Side-chain replacements in a nanobody against an archaeal protein

The surface this nanobody covers is made of two helices and a stretch of beta strand. One helix presents glutamates, the other presents lysines, an arginine and a phenylalanine, and the strand mixes charged and hydrophobic side chains. The target is a pyridoxamine 5'-phosphate oxidase N-terminal domain-containing protein from Archaea, possibly just one domain of it. Every structure and binding outcome here comes from computation, not measurement.

Target sequence: MMPIGVKELFENSKLVSLGTADRDGNPNVVPIFWKKILDEDRIILLDNFMRATKENILQNKKVCLSFWDPDTEEAYKIKGDAIYHSKGPVYERGREFMLKKKNKSPRGVVEVIVTEIYTIKPGPDAGKRIA

Starting nanobody: QVQLVESGGGLVQTGDSLRLSCAASGRTDWISIMGWFRQAPGKERELVAAIKRYLGTTYYADFAKGRFTISRDNAKNMLYLRMSSLKPEDTAVYYCAADLWSNLEELIEDADYWGQGTQVTVSS

The predicted pose of the binder on its target:
């Protein structure tokens, strides 16, 4: 269950960083602009241009999201399990969002099932798990 | 789809208070920011106030600060604007608006959903 402050900062951020890795652990990080909280435990990320990121998710479901507020220095890291959808109910939810904003359909939708949340705000609590 | 319906407008005297309501229906679960705008005759539509979904962070136009209060009841899908110390220059059609992104600039420039408006008239 995501804390309300994590939800607010996630939604306020223009982009979040998405980390993935292949089966051998080779890392990849990309910025994600098209993102939305689906519910208390799930986030969606829209795929328009993913290449290595999609390939990594299909090999290794473990992902990490990072985002921060440069003014307050609030910062969070979300770990989760990713599922790639090119059709079905989760895909259609992401498509609705993109159609409304840009009148376009995404190539796919990444569902992130949230497993762990950490604060990464500088200070004595940096790196602590908060959910 | 989201439908927004305003109510609570009317004719009042200078110095009176008035509360506007906006009922949101449909797929409201993704609305991240809502706001009130107004348009006086011959003028462009302008932001009055806005409120974000999760923490309830608010924004007010300068003319509204200290006189108007925006609030949101997410369980009832209601948006409110309490207006006090009303002046004739507050006479306008007031509109409820909503956006799927939690971004004030997007709400101002190109809100995803608009209500039909409610008239507020403040006499001398």
């Amino acid at each position: 269950m995501m804390p309300i402050g994590v939800k607010e900062l996630f939604e306020n951020s223009k982009l979040v960083s998405l980390g993935t890795a292949d089966r051998d652990g080779n890392p990849n990080v990309v910025p994600i602009f098209w993102k939305k909280i689906l519910d208390e435990d799930r986030i969606i990320l829209l795929d328009n241009f993913m290449r290595a990121t999609k390939e990594n998710i299909l090999q290794n479901k473990k992902v990490c999201l990072s985002f921060w507020d440069p003014d307050t220095e609030e910062a969070y890291k979300i770990k989760g399990d990713a599922i790639y959808h090119s059709k079905g109910p989760v895909y259609e939810r992401g498509r609705e969002f993109m159609l409304k904003k840009k009148n376009k359909s995404p190539r796919g939708v990444v569902e992130v099932i949230v497993t762990e949340i950490y604060t990464i705000k500088p200070g004595p609590d940096a790196g602590k798990r908060i959910a | 789809q989201v439908q927004l319906v305003e109510s609570g407008g009317g004719l009042v005297q200078t110095g009176d208070s008035l509360r506007l309501s906006c009922a949101a229906s449909g797929r409201t679960d993704w609305i991240s920011i809502m706001g009130w705008f107004r348009q006086a005759p011959g003028k462009e539509r302008e932001l009055v106030a806005a409120i974000k979904r999760y923490l309830g962070t608010t924004y007010y136009a300068d003319f509204a600060k200290g006189r108007f209060t925006i609030s949101r009841d997410n369980a009832k899908n209601m948006l409110y604007l309490r207006m006090s110390s009303l002046k004739p220059e507050d006479t306008a059609v007031y509109y409820c608006a909503a956006d799927l992104w939690s971004n004030l600039e997007e709400l101002i420039e190109d809100a995803d959903y608009w209500g039909q408006g409610t008239q507020v008239t403040v006499s001398s």

Residues are numbered sequentially along each chain, not by an antibody scheme. Each variant is made from the best design so far, called the reference, and compared with it.

The replacement p.Ser32Asp is expected to weaken binding greatly. Ser32, in the binder's CDR1, hydrogen bonds to the target's Glu11 and Lys36, whereas the variant has no reliable pose. A hydroxyl can both donate and accept hydrogen bonds, while aspartate only accepts and probably repels Glu11.

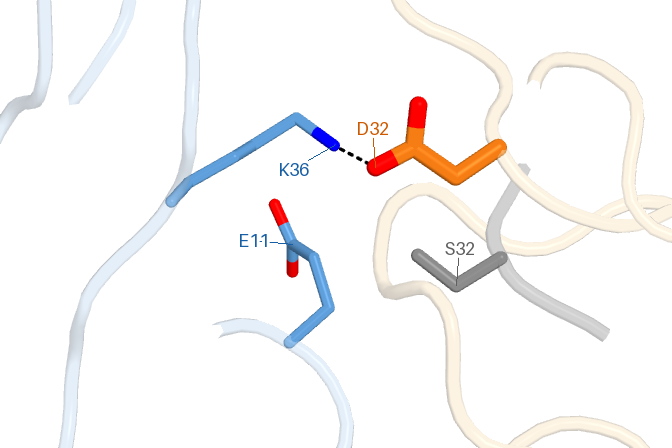
The p.Ser32Asp site beside target Glu11 and Lys36, with the old side chain gray, the new one orange and target residues blue. Here and below, any dashes link polar atoms that lie close in one sampled model; some don't hold up in repeat predictions, and the text doesn't count them.

If p.Trp30Val is applied, predicted binding drops sharply. This CDR1 tryptophan lies against the target's Lys36, Leu38, Ile44, Arg93 and Phe97, and its backbone hydrogen bonds to Lys36. With valine, no convincing complex emerges. Although hydrophobic, valine is probably too short to fill this space.

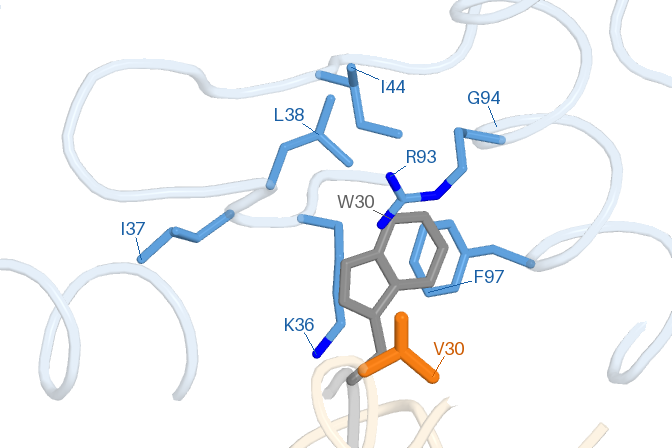
The p.Trp30Val site with target Lys36, Leu38, Ile44, Arg93 and Phe97.

The p.Trp30Glu variant's predicted binding falls far below the reference's, and its placement is uncertain. Glutamate might seem to suit the target's Lys36 and Arg93, but it likely puts a charge against the hydrophobic side chains that the ring covered.

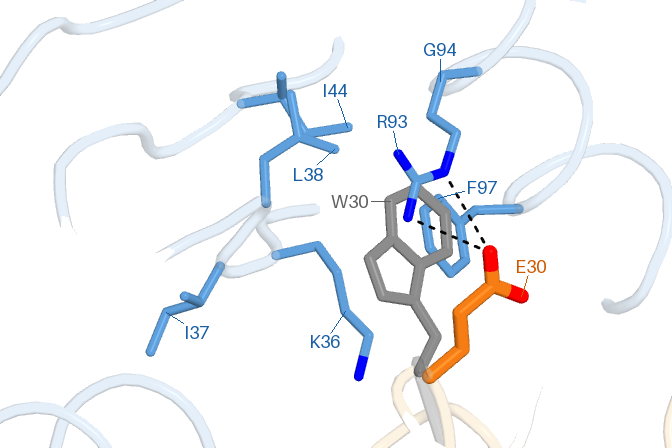
The p.Trp30Glu site with target Lys36, Leu38, Ile44, Arg93 and Phe97.

The replacement p.Asp29Ser is expected to weaken binding severely. Asp29 in CDR1 forms a salt bridge with the target's Arg93, which neutral serine cannot do, and the variant finds no dependable pose. The acid may matter here partly because the binder's own Arg27 sits close to the same positive charge.

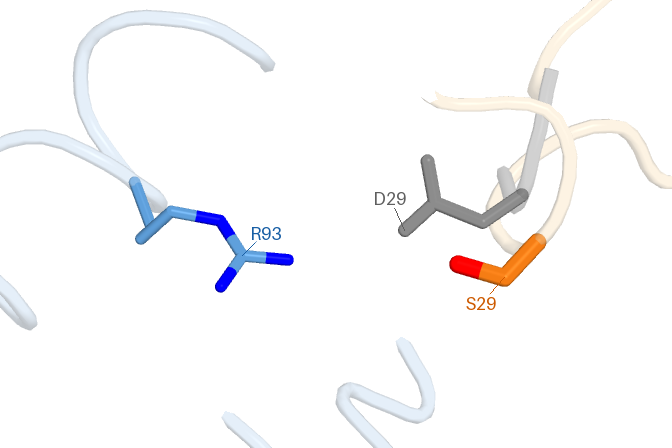
The p.Asp29Ser site with target Arg93.

If p.Asp99Glu + p.Leu100Phe + p.Ser102Asp is applied to CDR3, predicted binding goes far down. In the reference, Asp99 pairs with the target's Lys101, Leu100 rests on its Phe97 and Lys100 with a backbone hydrogen bond to Lys36, and Ser102 touches its Glu11 and hydrogen bonds to Asn12. The variant cannot be placed reliably. A longer acid, a bulkier ring or a new charge near Glu11 could each be responsible.

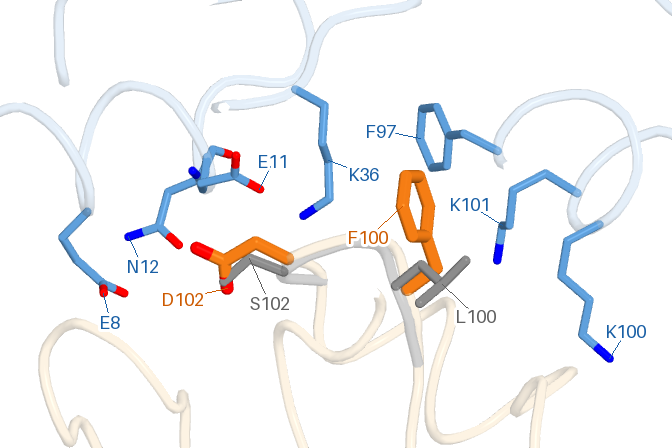
The p.Leu100Phe and p.Ser102Asp replacements, laid onto the reference pose, with target Glu11, Asn12, Lys36, Phe97 and Lys100.

The p.Tyr54Leu variant's predicted binding trails the reference's by a wide margin. Tyr54 in CDR2 lies along the target's acidic helix, touching Ile4, Lys7, Glu8 and Glu11, with a backbone hydrogen bond to Glu8. Leucine yields no trustworthy pose, perhaps because it lacks the broad, flat face needed to cover these side chains.

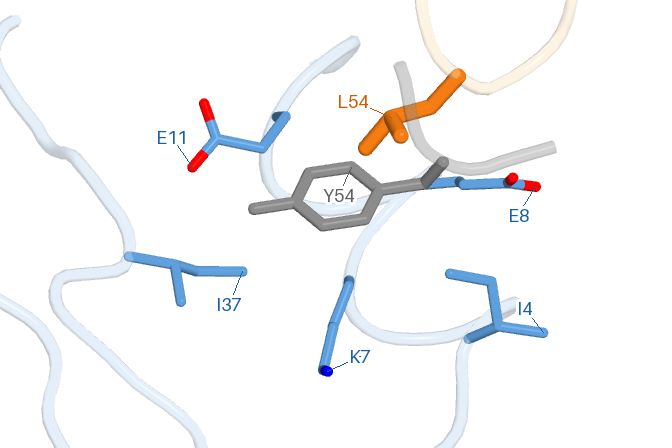
The p.Tyr54Leu site with target Ile4, Lys7, Glu8 and Glu11.

The replacement p.Arg53Lys is expected to improve binding. Neither arginine nor lysine at this CDR2 position touches the target consistently, and both are positive, so the contacts do not explain the gain. This variant becomes the reference.

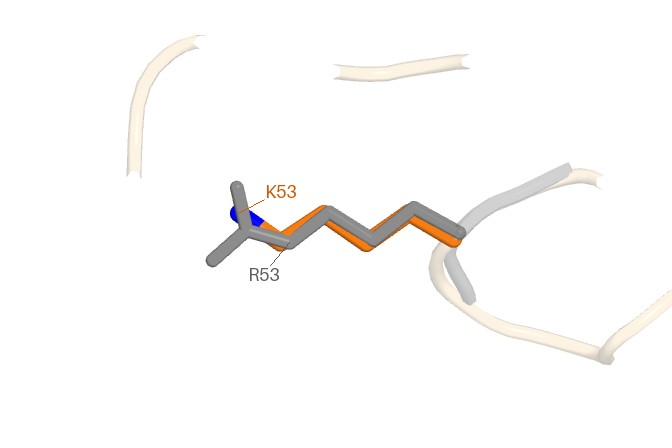
The p.Arg53Lys site, with no target residue close enough to be drawn.

If p.Tyr113Thr is applied, predicted binding falls steeply. Tyr113, at the end of CDR3, leans on the target's Lys100, which threonine only grazes. An aromatic ring is a good partner for lysine's long carbon chain, and threonine is probably too small to substitute.

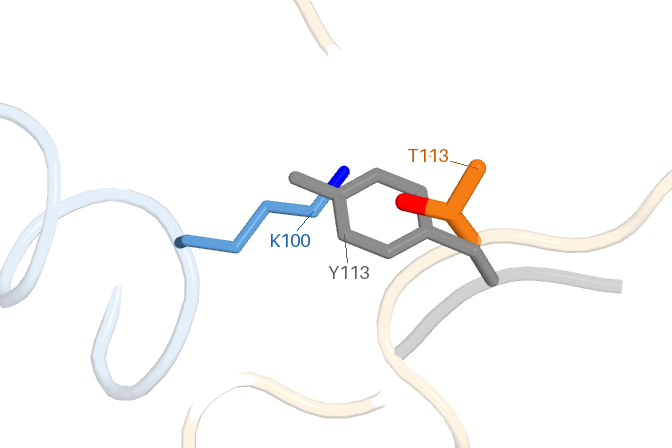
The p.Tyr113Thr site with target Lys100.

The p.Ser102Gly variant's predicted binding underperforms the reference's. Glycine gives up serine's hydrogen bond to the target's Asn12 and hardly reaches Glu11. Elsewhere, the binder's Leu55 and Thr57 gain hydrogen bonds to target Glu8, and its Trp101 meets target Lys35. These gains apparently do not cover the cost, which includes the binder's Ser32 losing its bond to target Lys36 and its Asp112 no longer packing against target Lys101.

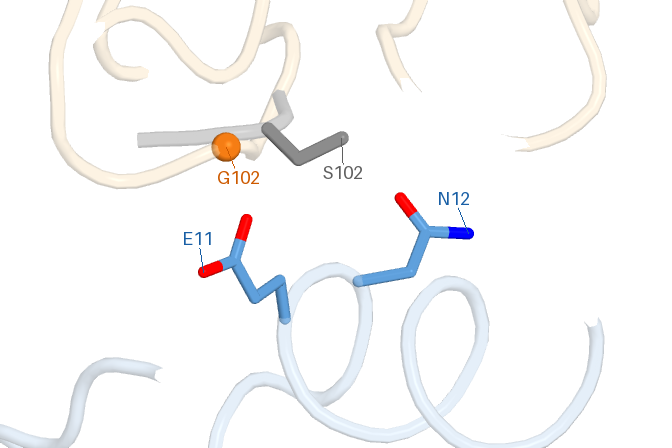
The p.Ser102Gly site with target Glu11 and Asn12.

The replacement p.Asp99Trp is expected to weaken binding greatly, and it leaves no credible pose. It removes the CDR3 salt bridge to the target's Lys101 and inserts a large ring, so lost charge and crowding are both plausible causes.

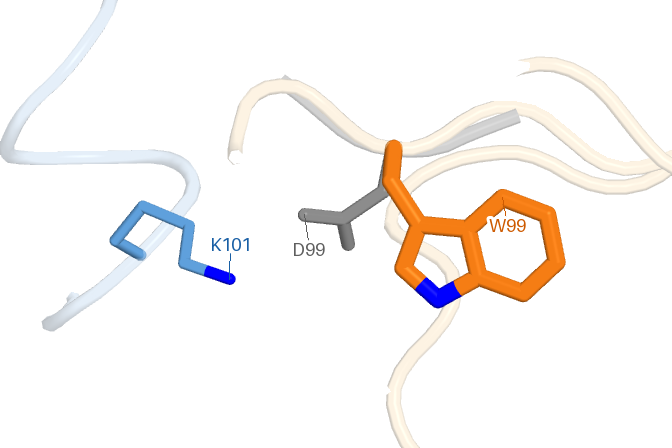
The p.Asp99Trp site with target Lys101.

If p.Ser102Glu is applied, predicted binding goes down. Glutamate still touches the target's Glu11, but loses the hydrogen bond to Asn12 and sits near Glu8, where repulsion is likely. The binder's Ser32 also loses its bond to target Glu11, and its Tyr54 loses contact with target Ile37.

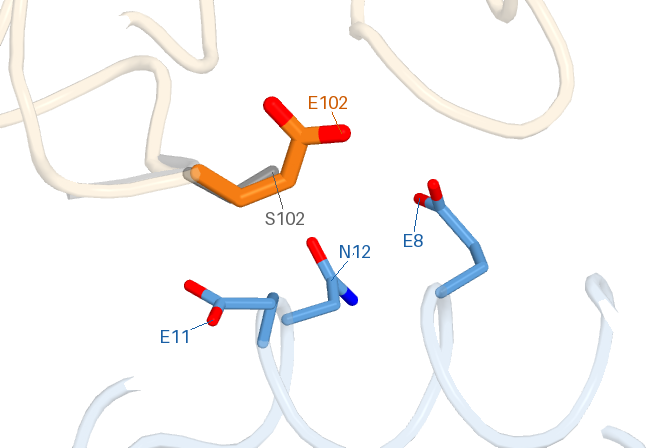
The p.Ser102Glu site with target Glu8, Glu11 and Asn12.

The p.Asp99Ile variant's predicted binding is far poorer than the reference's, with no well-defined pose. Isoleucine is much smaller than tryptophan yet also fares badly, which suggests that losing aspartate's pairing with the target's Lys101 matters more than bulk.

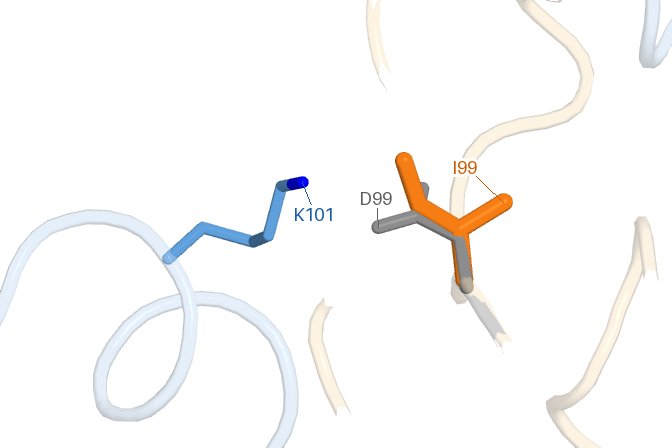
The p.Asp99Ile site with target Lys101.

The replacement p.Trp30Phe is expected to improve binding greatly. In the current reference, Trp30 lies against the target's Arg93, Glu96 and Phe97. Phenylalanine keeps the backbone hydrogen bond to Lys36, leaves Glu96 and reaches Lys36, Leu38 and Ile44 as well, although the binder's Ser32 loses its hydrogen bonds. Given the valine and glutamate results, the site seems to favor an aromatic ring, and the smaller ring may sit more easily. Tryptophan touched the same residues in the starting design, however, so contacts are only a partial explanation. This variant becomes the reference.

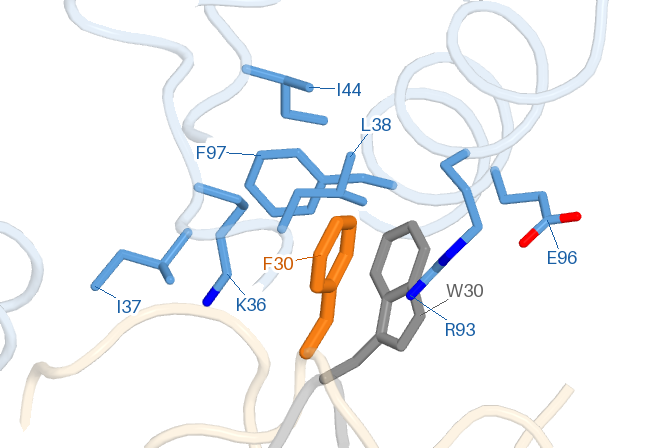
The p.Trp30Phe site with target Lys36, Leu38, Ile44, Arg93, Glu96 and Phe97.

If p.Lys52Thr + p.Leu55Arg + p.Trp101Thr is applied, predicted binding declines. In CDR2, Thr52 hydrogen bonds to the target's Glu8, where lysine bonded to Asn12. Arg55 keeps contact with Glu8 and gains a backbone hydrogen bond to it and a salt bridge to target Glu74, but both it and the binder's Tyr54 leave target Ile4. In CDR3, Trp101 covered the target's Trp34, Phe97 and Lys101, whereas threonine only brushes Lys101. Lost hydrophobic packing may outweigh the new polar contacts, though no single replacement can be blamed.

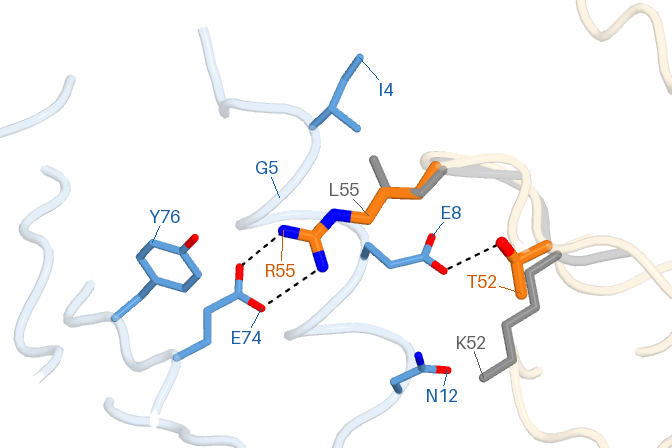
The p.Leu55Arg and p.Lys52Thr replacements with target Ile4, Glu8, Asn12 and Glu74.

The p.Lys52Thr + p.Ser102Gly + p.Asn103Arg variant's predicted binding outperforms the reference's. Thr52 again hydrogen bonds to the target's Glu8 and here also packs against Glu8 and Asn12, while Gly102 scarcely meets Glu11 and Asn12. In CDR3, where Asn103 had no lasting contact, the longer arginine lies along the target's loop residues Ser13 and Lys14 and hydrogen bonds to the Lys14 backbone.

Other contacts shift too. The binder's Ser32 and Thr57 gain hydrogen bonds to target Glu11 and Glu8 respectively, and its Trp101 reaches target Lys35. Its Asp29 salt bridge and Arg27 packing with target Arg93 disappear, as does the contact of its Phe30 with target Ile44. Glycine alone was unfavorable earlier and Thr52 appeared in a poorer variant, so Arg103 is a tempting explanation, but it is never tested alone. All three replacements enter the reference.

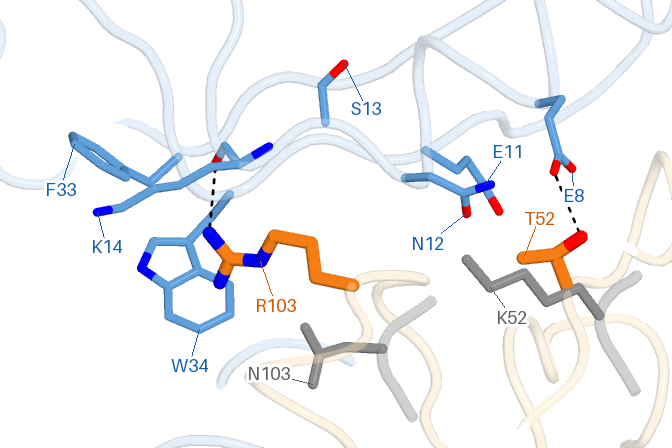
The p.Asn103Arg and p.Lys52Thr replacements with target Glu8, Asn12, Ser13 and Lys14.

The combination p.Ser32Lys + p.Tyr54Asp + p.Leu100Ile is expected to weaken binding severely, and no reliable complex is found. It replaces the hydroxyl bonded to the target's Glu11 with a long charged chain, swaps the ring on the acidic helix for an acid, and moves the branch point of the side chain resting on target Phe97. Aspartate near the target's Glu8 and Glu11 is a likely liability, but the effects cannot be separated.

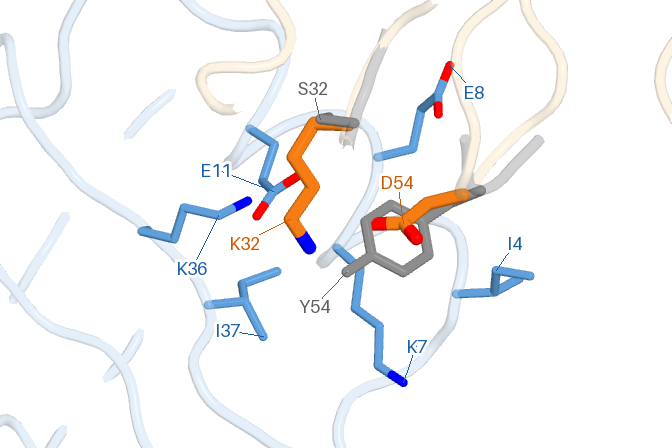
The p.Tyr54Asp and p.Ser32Lys replacements, laid onto the reference pose, with target Ile4, Lys7, Glu8, Glu11 and Lys36.

If p.Ser32Lys + p.Asp99Trp + p.Gly102Ser is applied, predicted binding goes far down, and the pose is unresolved. Serine returns beside the target's Glu11 and Asn12, but the acid paired with its Lys101 is gone. That change alone was very damaging earlier and may suffice here. Lys32 could attract the target's Glu11, yet may also crowd the site or repel its Lys36.

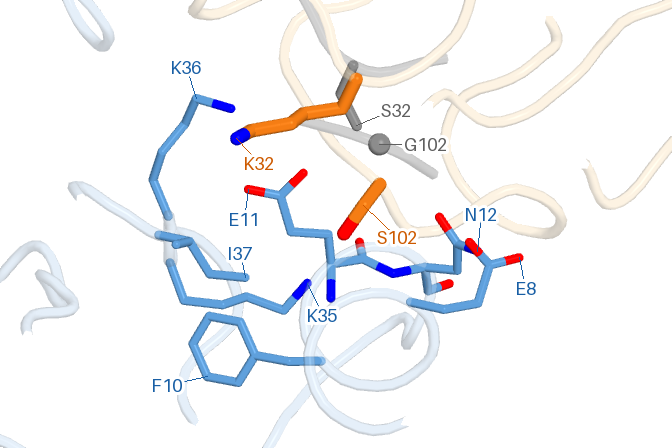
The p.Ser32Lys and p.Gly102Ser replacements, laid onto the reference pose, with target Glu8, Glu11, Asn12 and Lys36.

The best design overall carries p.Trp30Phe + p.Lys52Thr + p.Arg53Lys + p.Ser102Gly + p.Asn103Arg. It has a confidently modelled interface and is predicted to bind far better than the starting nanobody.

Final nanobody: QVQLVESGGGLVQTGDSLRLSCAASGRTDFISIMGWFRQAPGKERELVAAITKYLGTTYYADFAKGRFTISRDNAKNMLYLRMSSLKPEDTAVYYCAADLWGRLEELIEDADYWGQGTQVTVSS

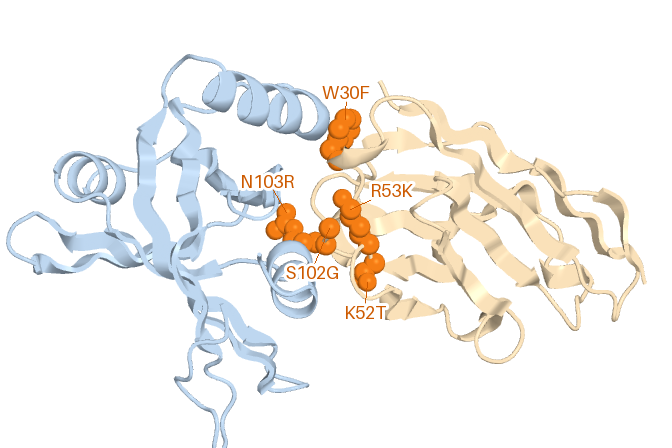
The whole final complex, with the target pale blue, the binder pale orange and side chains that differ from the start shown as orange spheres.

Against this target, the predictions favor aromatic rings at several binder positions: Phe30 against the target's Lys36 and Phe97, Tyr54 along its acidic helix, and Tyr113 on its Lys100. The binder's Leu100 and Trp101 add packing around target Phe97 and Trp34, although neither is varied alone. Facing the target's Lys101, the predictions favor keeping Asp99, accompanied by the binder's Glu106 and Asp112. The binder's Asp29 matters in the starting design, but its salt bridge is absent from the final one.

Near the target's Glu8 and Glu11, the best design uses small hydroxyl side chains at binder positions 32, 52 and 57. Lysine is preferred to arginine at 53 for reasons that remain unclear, while Thr52, Gly102 and Arg103 are supported only as a set. The predictions disfavor adding acids beside the target's glutamates, trading the interface rings for non-aromatic side chains, and putting a hydrophobic residue in place of the binder's Asp99.